# Replacements in a minibinder against NblA

The target was NblA from Oscillatoriales, a small protein involved in breaking down the light-harvesting phycobilisomes of cyanobacteria. Its binding site was mostly helical, with aliphatic side chains lying among charged ones.

Target sequence: MMILDAIYQFPNLTVTDIFSHIYSVGRITQRDRQFIKVALLEQDLSDEEITLIDRLVYAVRRGWLQMID

Starting binder sequence: SYNRLGLLWLLDLIRSALKKFAKGLPDKKKEIKKLLKKVDKLDKELRKEKKAKKAAGEDVQAVDEEAVDAVEELYEGAYGYLLERKAAKKAAQ

Computed backbone of the complex, before any changes:
Amino acid sequence: MMILDAIYQFPNLTVTDIFSHIYSVGRITQRDRQFIKVALLEQDLSDEEITLIDRLVYAVRRGWLQMID
Amino acid sequence: SYNRLGLLWLLDLIRSALKKFAKGLPDKKKEIKKLLKKVDKLDKELRKEKKAKKAAGEDVQAVDEEAVDAVEELYEGAYGYLLERKAAKKAAQ
């Protein structure tokens, strides 16, 4: 199942929901990374969502999140 | 601090953003394509180094400061175009 198809199977999930989950578990998986990529490419993200992406990048830079393959 | 997986992820994010910004900022398309070429070059270098380190039995996740600095410079450039796109979209409302 492609990441885009998974997003459409769970229509109540938002970018905010995915980011909240990432921070709560302290891990960013390959599925999370693909979701963010698809959202950036296919959606007009709000200013809040863009800020969340920038904060996520900063957290990765600081080593606060574990990158999981 | 970044490791190789983190830098490769950041490059993929930058590439996706720049492709979208090129569509939304046609007068900046040529400049954005130049950045995309730099993204692809760094991606290739990081993957080539990963393969070399694996063959040498070294830590495949370790990256040098020069690679981190180069990717961070590209991120800052992409963030500048993000701000331009937001301003252009707001002006069209």

The 93-residue minibinder used mainly two helices. Helix 1 faced target residues including I28, K37, L40, L41, V60 and M67, while helix 3 ran along the target from R61 past V57, D54 and I50 to D44. All structures and binding outcomes described here were computed rather than measured. The starting design served as the first lead.

## W9F+K20E

Binder W9 lay against target I28, R33, L56, V60 and M67, and binder K20 hydrogen-bonded to the backbone of target L40 and Q43. With both replaced, computed binding went down sharply, and the mutant could not be placed reliably. The smaller ring may have underfilled its site, and glutamate cannot donate lysine's hydrogen bonds, but the two effects were not separated.

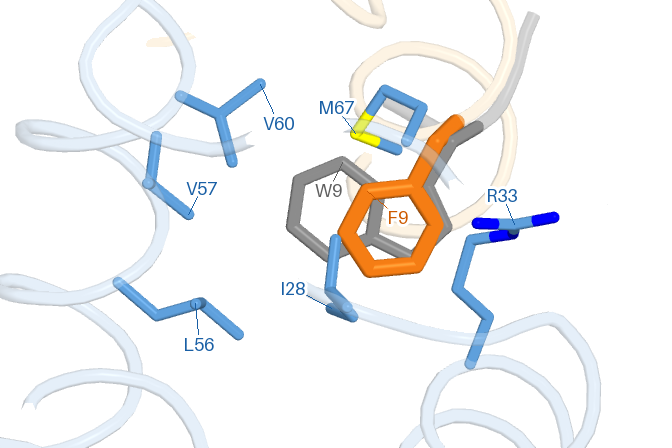
W9F beside target I28, R33, L56, V60 and M67, with the old side chain gray, the new one orange and target residues blue. Dashes in these pictures mark polar contacts in a single prediction; the description keeps to bonds found in a majority of the models.

## W9Q+S16T

This mutant put glutamine in place of binder W9, with its largely nonpolar contacts, and threonine in place of S16, which touched target L41. It came out far behind the current lead in the prediction. No dependable complex emerged. Losing the broad indole surface was a plausible cause, although threonine, a poor helix former, could have contributed.

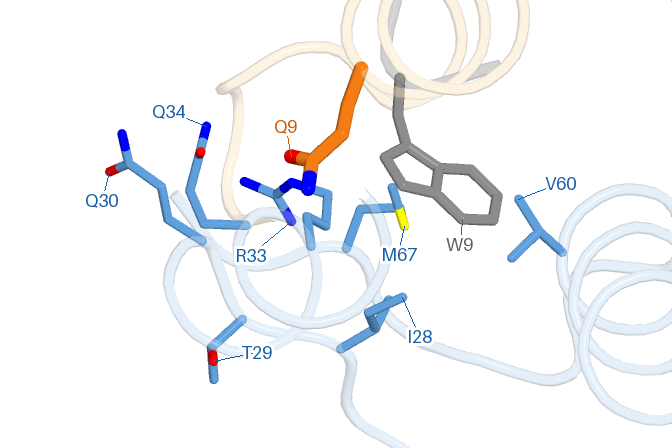
W9Q laid onto the earlier design's pose, near target I28, R33, V60 and M67.

## Y75L

Binder Y75, on helix 3, hydrogen-bonded to target D54 and rested against both D54 and V57. Replacing it with leucine sent computed binding down and left the binder's placement uncertain. Leucine is hydrophobic but shorter and has no donor, which suggested that nonpolar character alone was insufficient here.

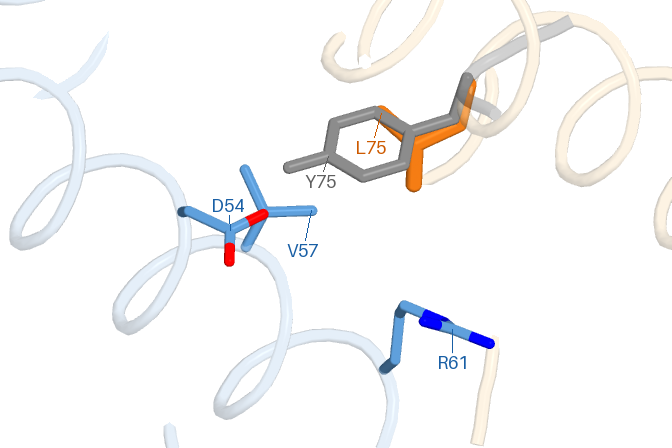
Y75L with target D54, V57 and R61.

## W9E+L13V

Two helix 1 residues of the binder changed: W9, which spanned the patch around target I28, V60 and M67, and L13, which met target L40. The prediction put the mutant far behind, with no trustworthy binding geometry. A carboxylate is costly to bury among nonpolar groups, and valine has less reach than leucine, so either replacement could have hurt.

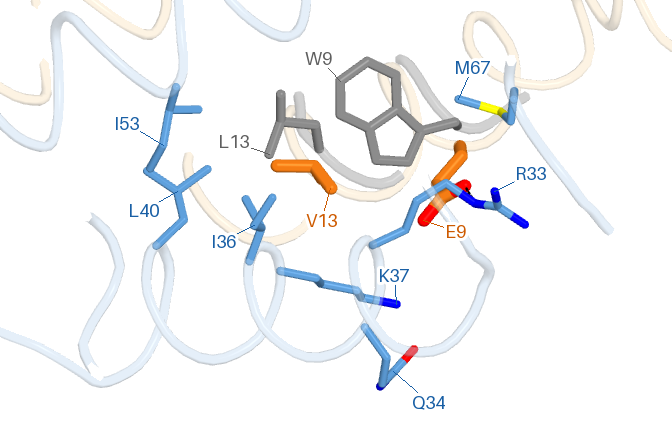
W9E+L13V among target R33, I36, K37, L40 and M67.

## Y75N

Asparagine replaced binder Y75, the partner of target D54 and V57. Computed binding fell. N75 only grazed D54, and farther along the helix binder Y79 lost its contact with target D54, as did binder K86 with target I50. The amide was probably too short to bridge the distance that tyrosine had covered.

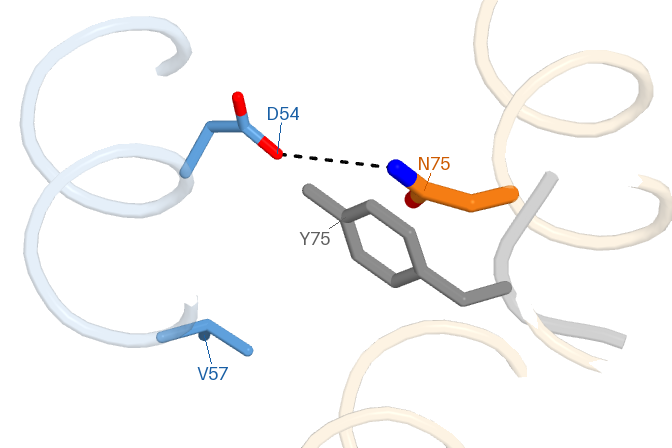
Y75N next to target D54 and V57.

## L10M+Y75H

Binder L10 and Y75 both touched target V57, with Y75 also bonding to target D54. The mutant carrying methionine and histidine at these positions came out behind in the prediction.

M10 kept V57 and reached target R61. H75 retained the hydrogen bond but no longer lay against V57, and binder K86 lost touch with target I50. The bond to D54 alone therefore seemed insufficient, though a cost from methionine could not be excluded.

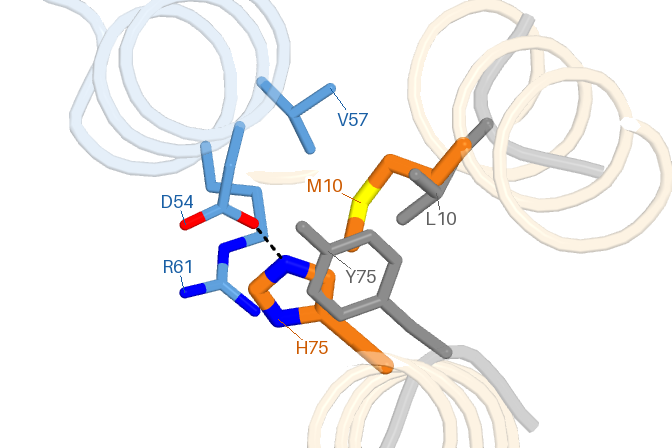
L10M+Y75H with target D54, V57 and R61.

## L13F

Binder L13, which sat against target L40, was enlarged to phenylalanine. Computed binding went down, and the starting design remained the current lead.

F13 touched target I36 and I53 as well as L40, and other contacts appeared, including a hydrogen bond from binder Y2 to target R61. These gains did not explain the result. The ring may have fitted with some strain.

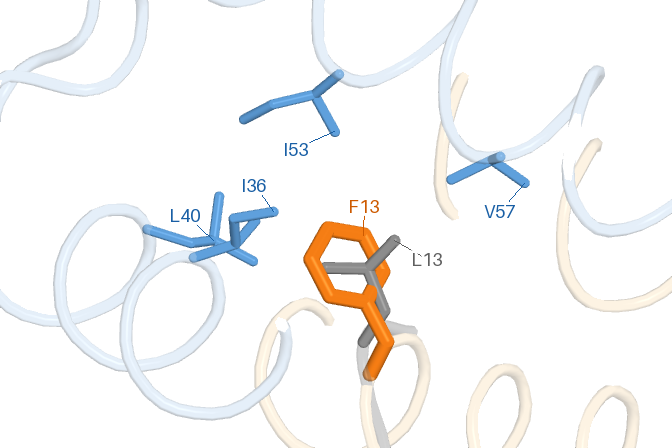
L13F among target I36, L40, I53 and V57.

## K86F

Binder K86, late in helix 3, formed a salt bridge with target D47 and leaned on D47 and I50. With phenylalanine there, computed binding went up, and the mutant became the current lead.

F86 gave up the salt bridge, kept I50 and settled against target loop residues D44 and L45. Binder V68 also gained contact with target R61. Covering L45 and I50 with a ring was probably worth more than an ion pair that had to compete with water.

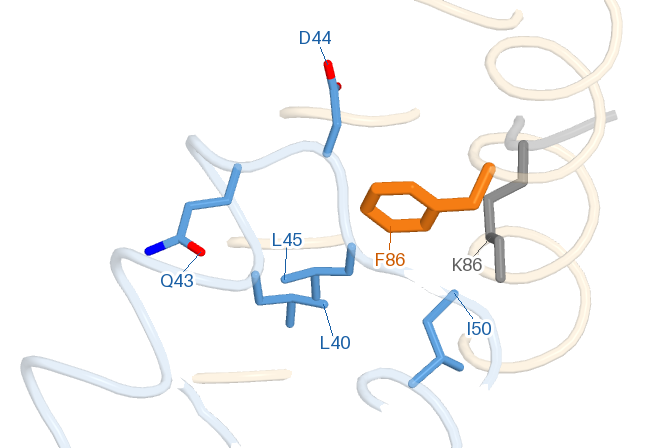
K86F near target D44, L45 and I50, with the old binder laid onto the new pose.

## N3A+L82F

In the current lead, binder N3 in the opening loop brushed target M67, and binder L82 touched target L40. Replacing them with alanine and phenylalanine left the mutant far behind in the prediction, without a reliable docked arrangement. A bulkier residue one turn from binder F86 might have crowded the interface, but the loop replacement was not tested separately.

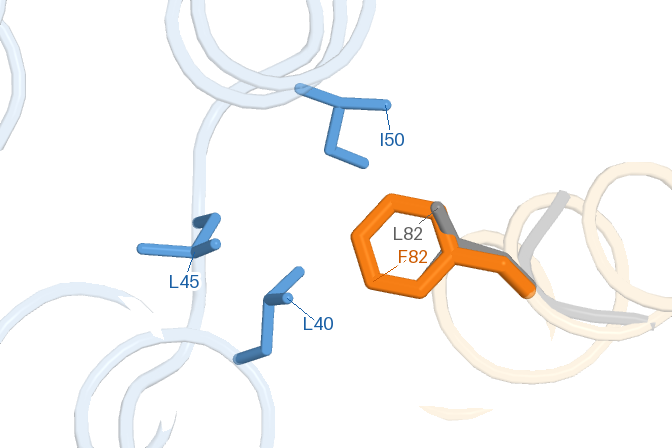
L82F beside target L40, L45 and I50.

## E72Y+Y79F

Binder E72 was salt-bridged to target R61, while binder Y79 lay over target I50 and D54. The double mutant came out ahead in the prediction, and both replacements were carried forward.

Y72 rested on target V57 and R61, and F79 kept the partners of Y79, suggesting that the hydroxyl was dispensable. Binder S1 and Y2 gained hydrogen bonds to the target backbone at V60 and V57, respectively, while binder L5 lost target M67 and binder W9 lost V60. Added nonpolar contact may have helped, but neither replacement could be credited alone.

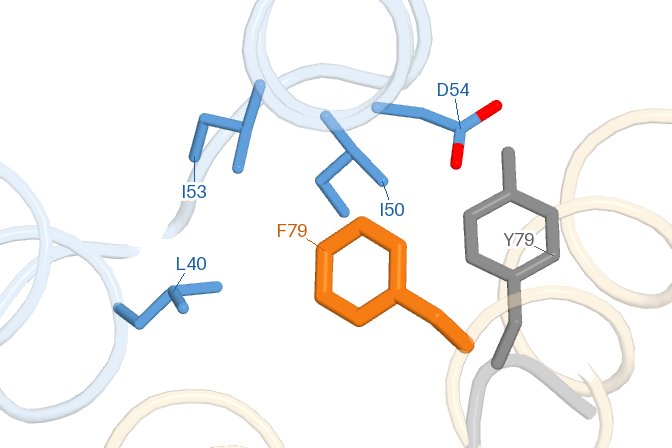
Y79F with target L40, I50, I53 and D54.

## Y72E+Y75W

This mutant returned binder Y72, then against target V57 and R61, to glutamate. It also put tryptophan in place of binder Y75, which bonded to target D54 and touched V57. Computed binding rose, making this the current lead.

E72 restored the salt bridge with R61, and W75 kept both of tyrosine's interactions. The binder shifted: its L5, L7 and W9 gained target M67, R61 and V60, respectively, and its first two residues lost their recent hydrogen bonds. Indole plausibly suited the site by combining a donor with a broader ring, although its effect was not isolated from that of Y72E.

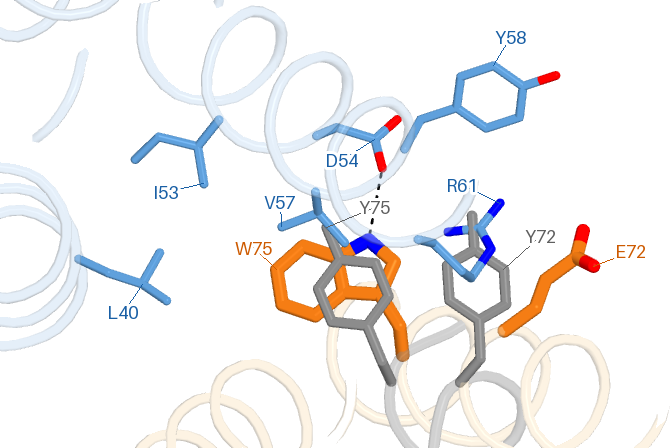
Y72E+Y75W near target I53, D54, V57, Y58 and R61.

## W9F+W75L

Both binder tryptophans were replaced: W9, which now touched target I28, R33, I36, V60 and M67, and W75, which engaged target D54 and V57. The mutant finished behind the current lead in the prediction.

In a shifted pose, F9 kept all those neighbours and added target L56. L75 touched target V57 and R61 but made no bond to D54, and binder K20 lost its salt bridge with target E42. The missing donor at position 75 was a likely contributor, in keeping with Y75L.

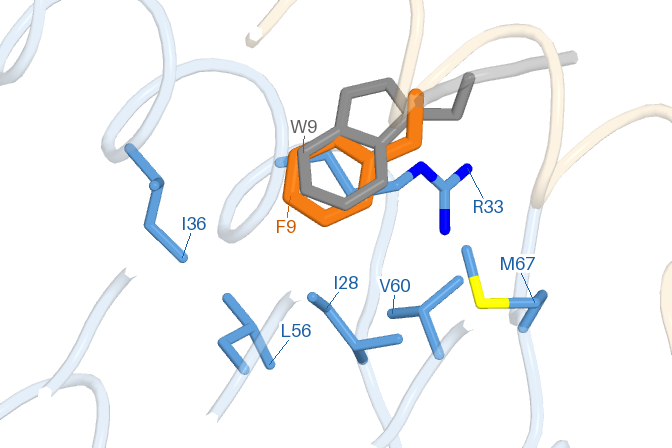
W9F surrounded by target I28, R33, I36, L56, V60 and M67.

## G6Y+K20F

Binder G6 made only glancing contact with target V60 and M67. Binder K20 lay against target L41, bonded to its backbone and paired with target E42. With aromatic residues at both positions, computed binding dropped steeply.

Y6 reached target V57, V60, R61 and M67, while F20 met target L41, Q43 and D44 without lysine's polar bonds. The binder moved, and its W9 lost target I36. Tyrosine may have wedged into a space that suited glycine, or the lysine bonds may have been needed to hold helix 1.

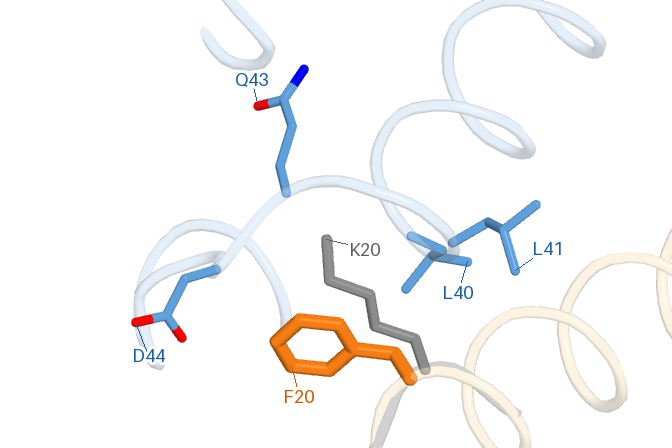
K20F near target L40, L41, Q43 and D44, with the old binder laid onto the new pose.

## W75L+L82M

Leucine replaced binder W75, the partner of target D54 and V57, and methionine replaced binder L82, which touched target L40 and I50. This mutant trailed far behind in the prediction.

L75 kept only V57, and M82 only I50. The pose changed, with binder L7 and L10 both losing target R61. Weakening two points on helix 3 together probably disturbed the seating of the whole binder.

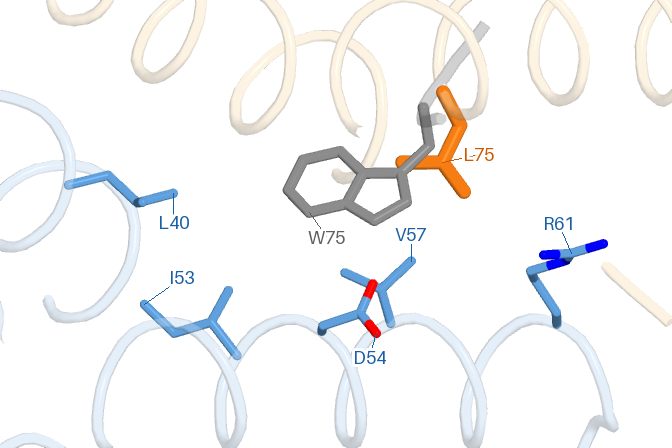
W75L with target L40, I53, D54, V57 and R61.

## W9F+K89V

Phenylalanine was placed at binder W9, in the patch around target I28 and M67, together with valine at binder K89, which was salt-bridged to target D44. Computed binding went down by a wide margin.

F9 lost target I36, V89 had no lasting contact with the target, and the bridge between binder K20 and target E42 disappeared. A smaller anchor and fewer peripheral charge pairs could both have contributed.

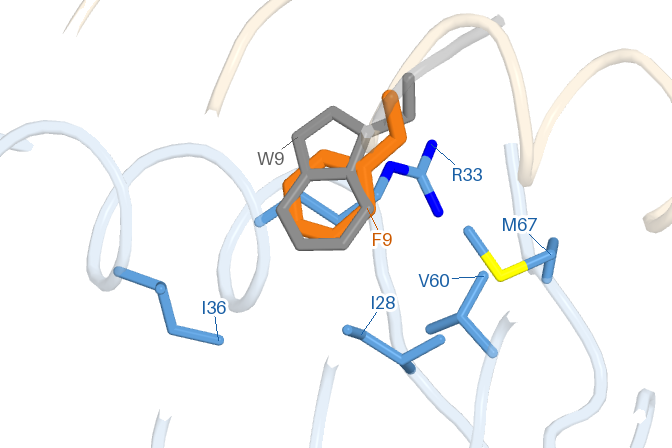
W9F against target I28, R33, I36, V60 and M67.

## S16N+L83K

Binder S16 hydrogen-bonded to target K37 and touched target L41, whereas binder L83 only skimmed target I50. With asparagine and lysine in their places, computed binding was essentially unchanged, and the current lead was kept.

N16 lay against K37 and L41 without the hydrogen bond, and K83 found no steady partner on the target. Both positions appeared tolerant of these polar residues, unless opposing effects cancelled.

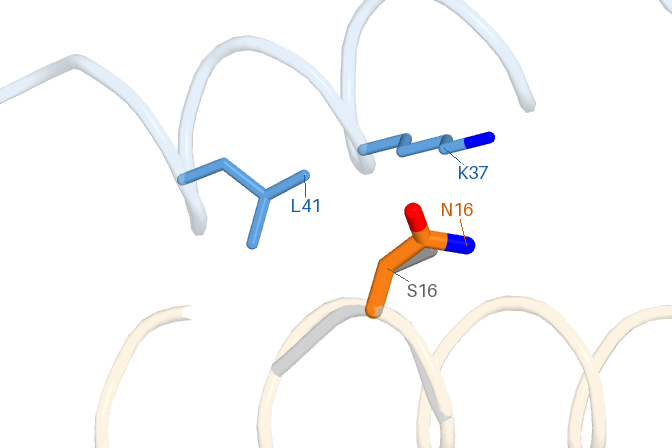
S16N beside target K37 and L41.

## L13Q

Binder L13, resting on target K37 and L40, was replaced with glutamine. The mutant came out far behind in the prediction, and its position on the target was no longer well defined. Because glutamine is close to leucine in size, the likely problem was a polar amide in a hydrophobic contact.

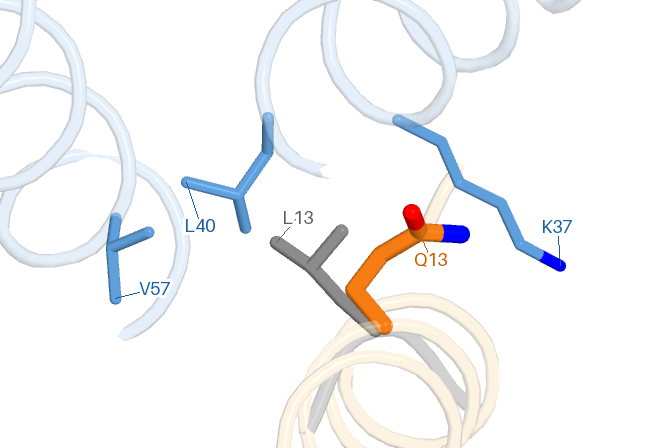
L13Q laid onto the earlier design's pose, near target K37, L40 and V57.

## The final design: Y75W+Y79F+K86F

The best design overall was the lead that emerged from Y72E+Y75W. It retained Y79F and K86F from earlier mutants, with position 72 back at its original glutamate. It came out far ahead of the starting design in the prediction, and its interface was modelled with confidence.

Final binder sequence: SYNRLGLLWLLDLIRSALKKFAKGLPDKKKEIKKLLKKVDKLDKELRKEKKAKKAAGEDVQAVDEEAVDAVEELWEGAFGYLLERFAAKKAAQ

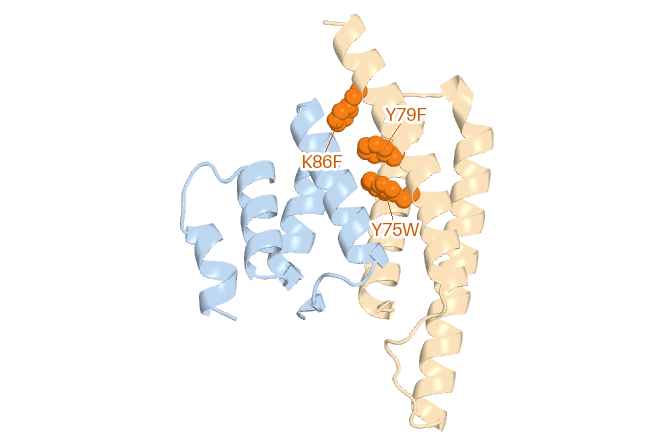
The whole final complex, with the target pale blue, the binder pale orange and the side chains that differ from the start as orange spheres.

## What this target wants from a binder

On binder helix 1, the predictions favored hydrophobic anchors: tryptophan at position 9 against target I28, I36, V60 and M67, and leucine at position 13 against target L40. Every mutant lacking W9 fell behind, although each carried a second replacement. Position 13 was tested alone, and leucine beat both a larger ring and a polar amide.

On binder helix 3, they favored a large aromatic donor at position 75, able to bond to target D54 while covering target V57. Phenylalanine at binder position 86, over target L45 and I50, was the only gain traced to a single replacement. Binder F79 and L82 continued the nonpolar surface between those positions.

Around this core, the best design paired binder D12, K20, E72, K89 and K90 with target K37, E42, R61, D44 and D47, respectively. Such pairs seemed worth keeping unless a ring could cover nearby nonpolar surface instead.

The predictions argued against polar residues at the binder's helix 1 anchors and shorter side chains at its position 75. With less certainty, because the replacements came in pairs, they also disfavored bulk at binder G6 and the loss of binder K20, L82 or K89. Extra contacts alone did not ensure higher computed binding, which seemed to depend on each side chain matching its site in both size and polarity.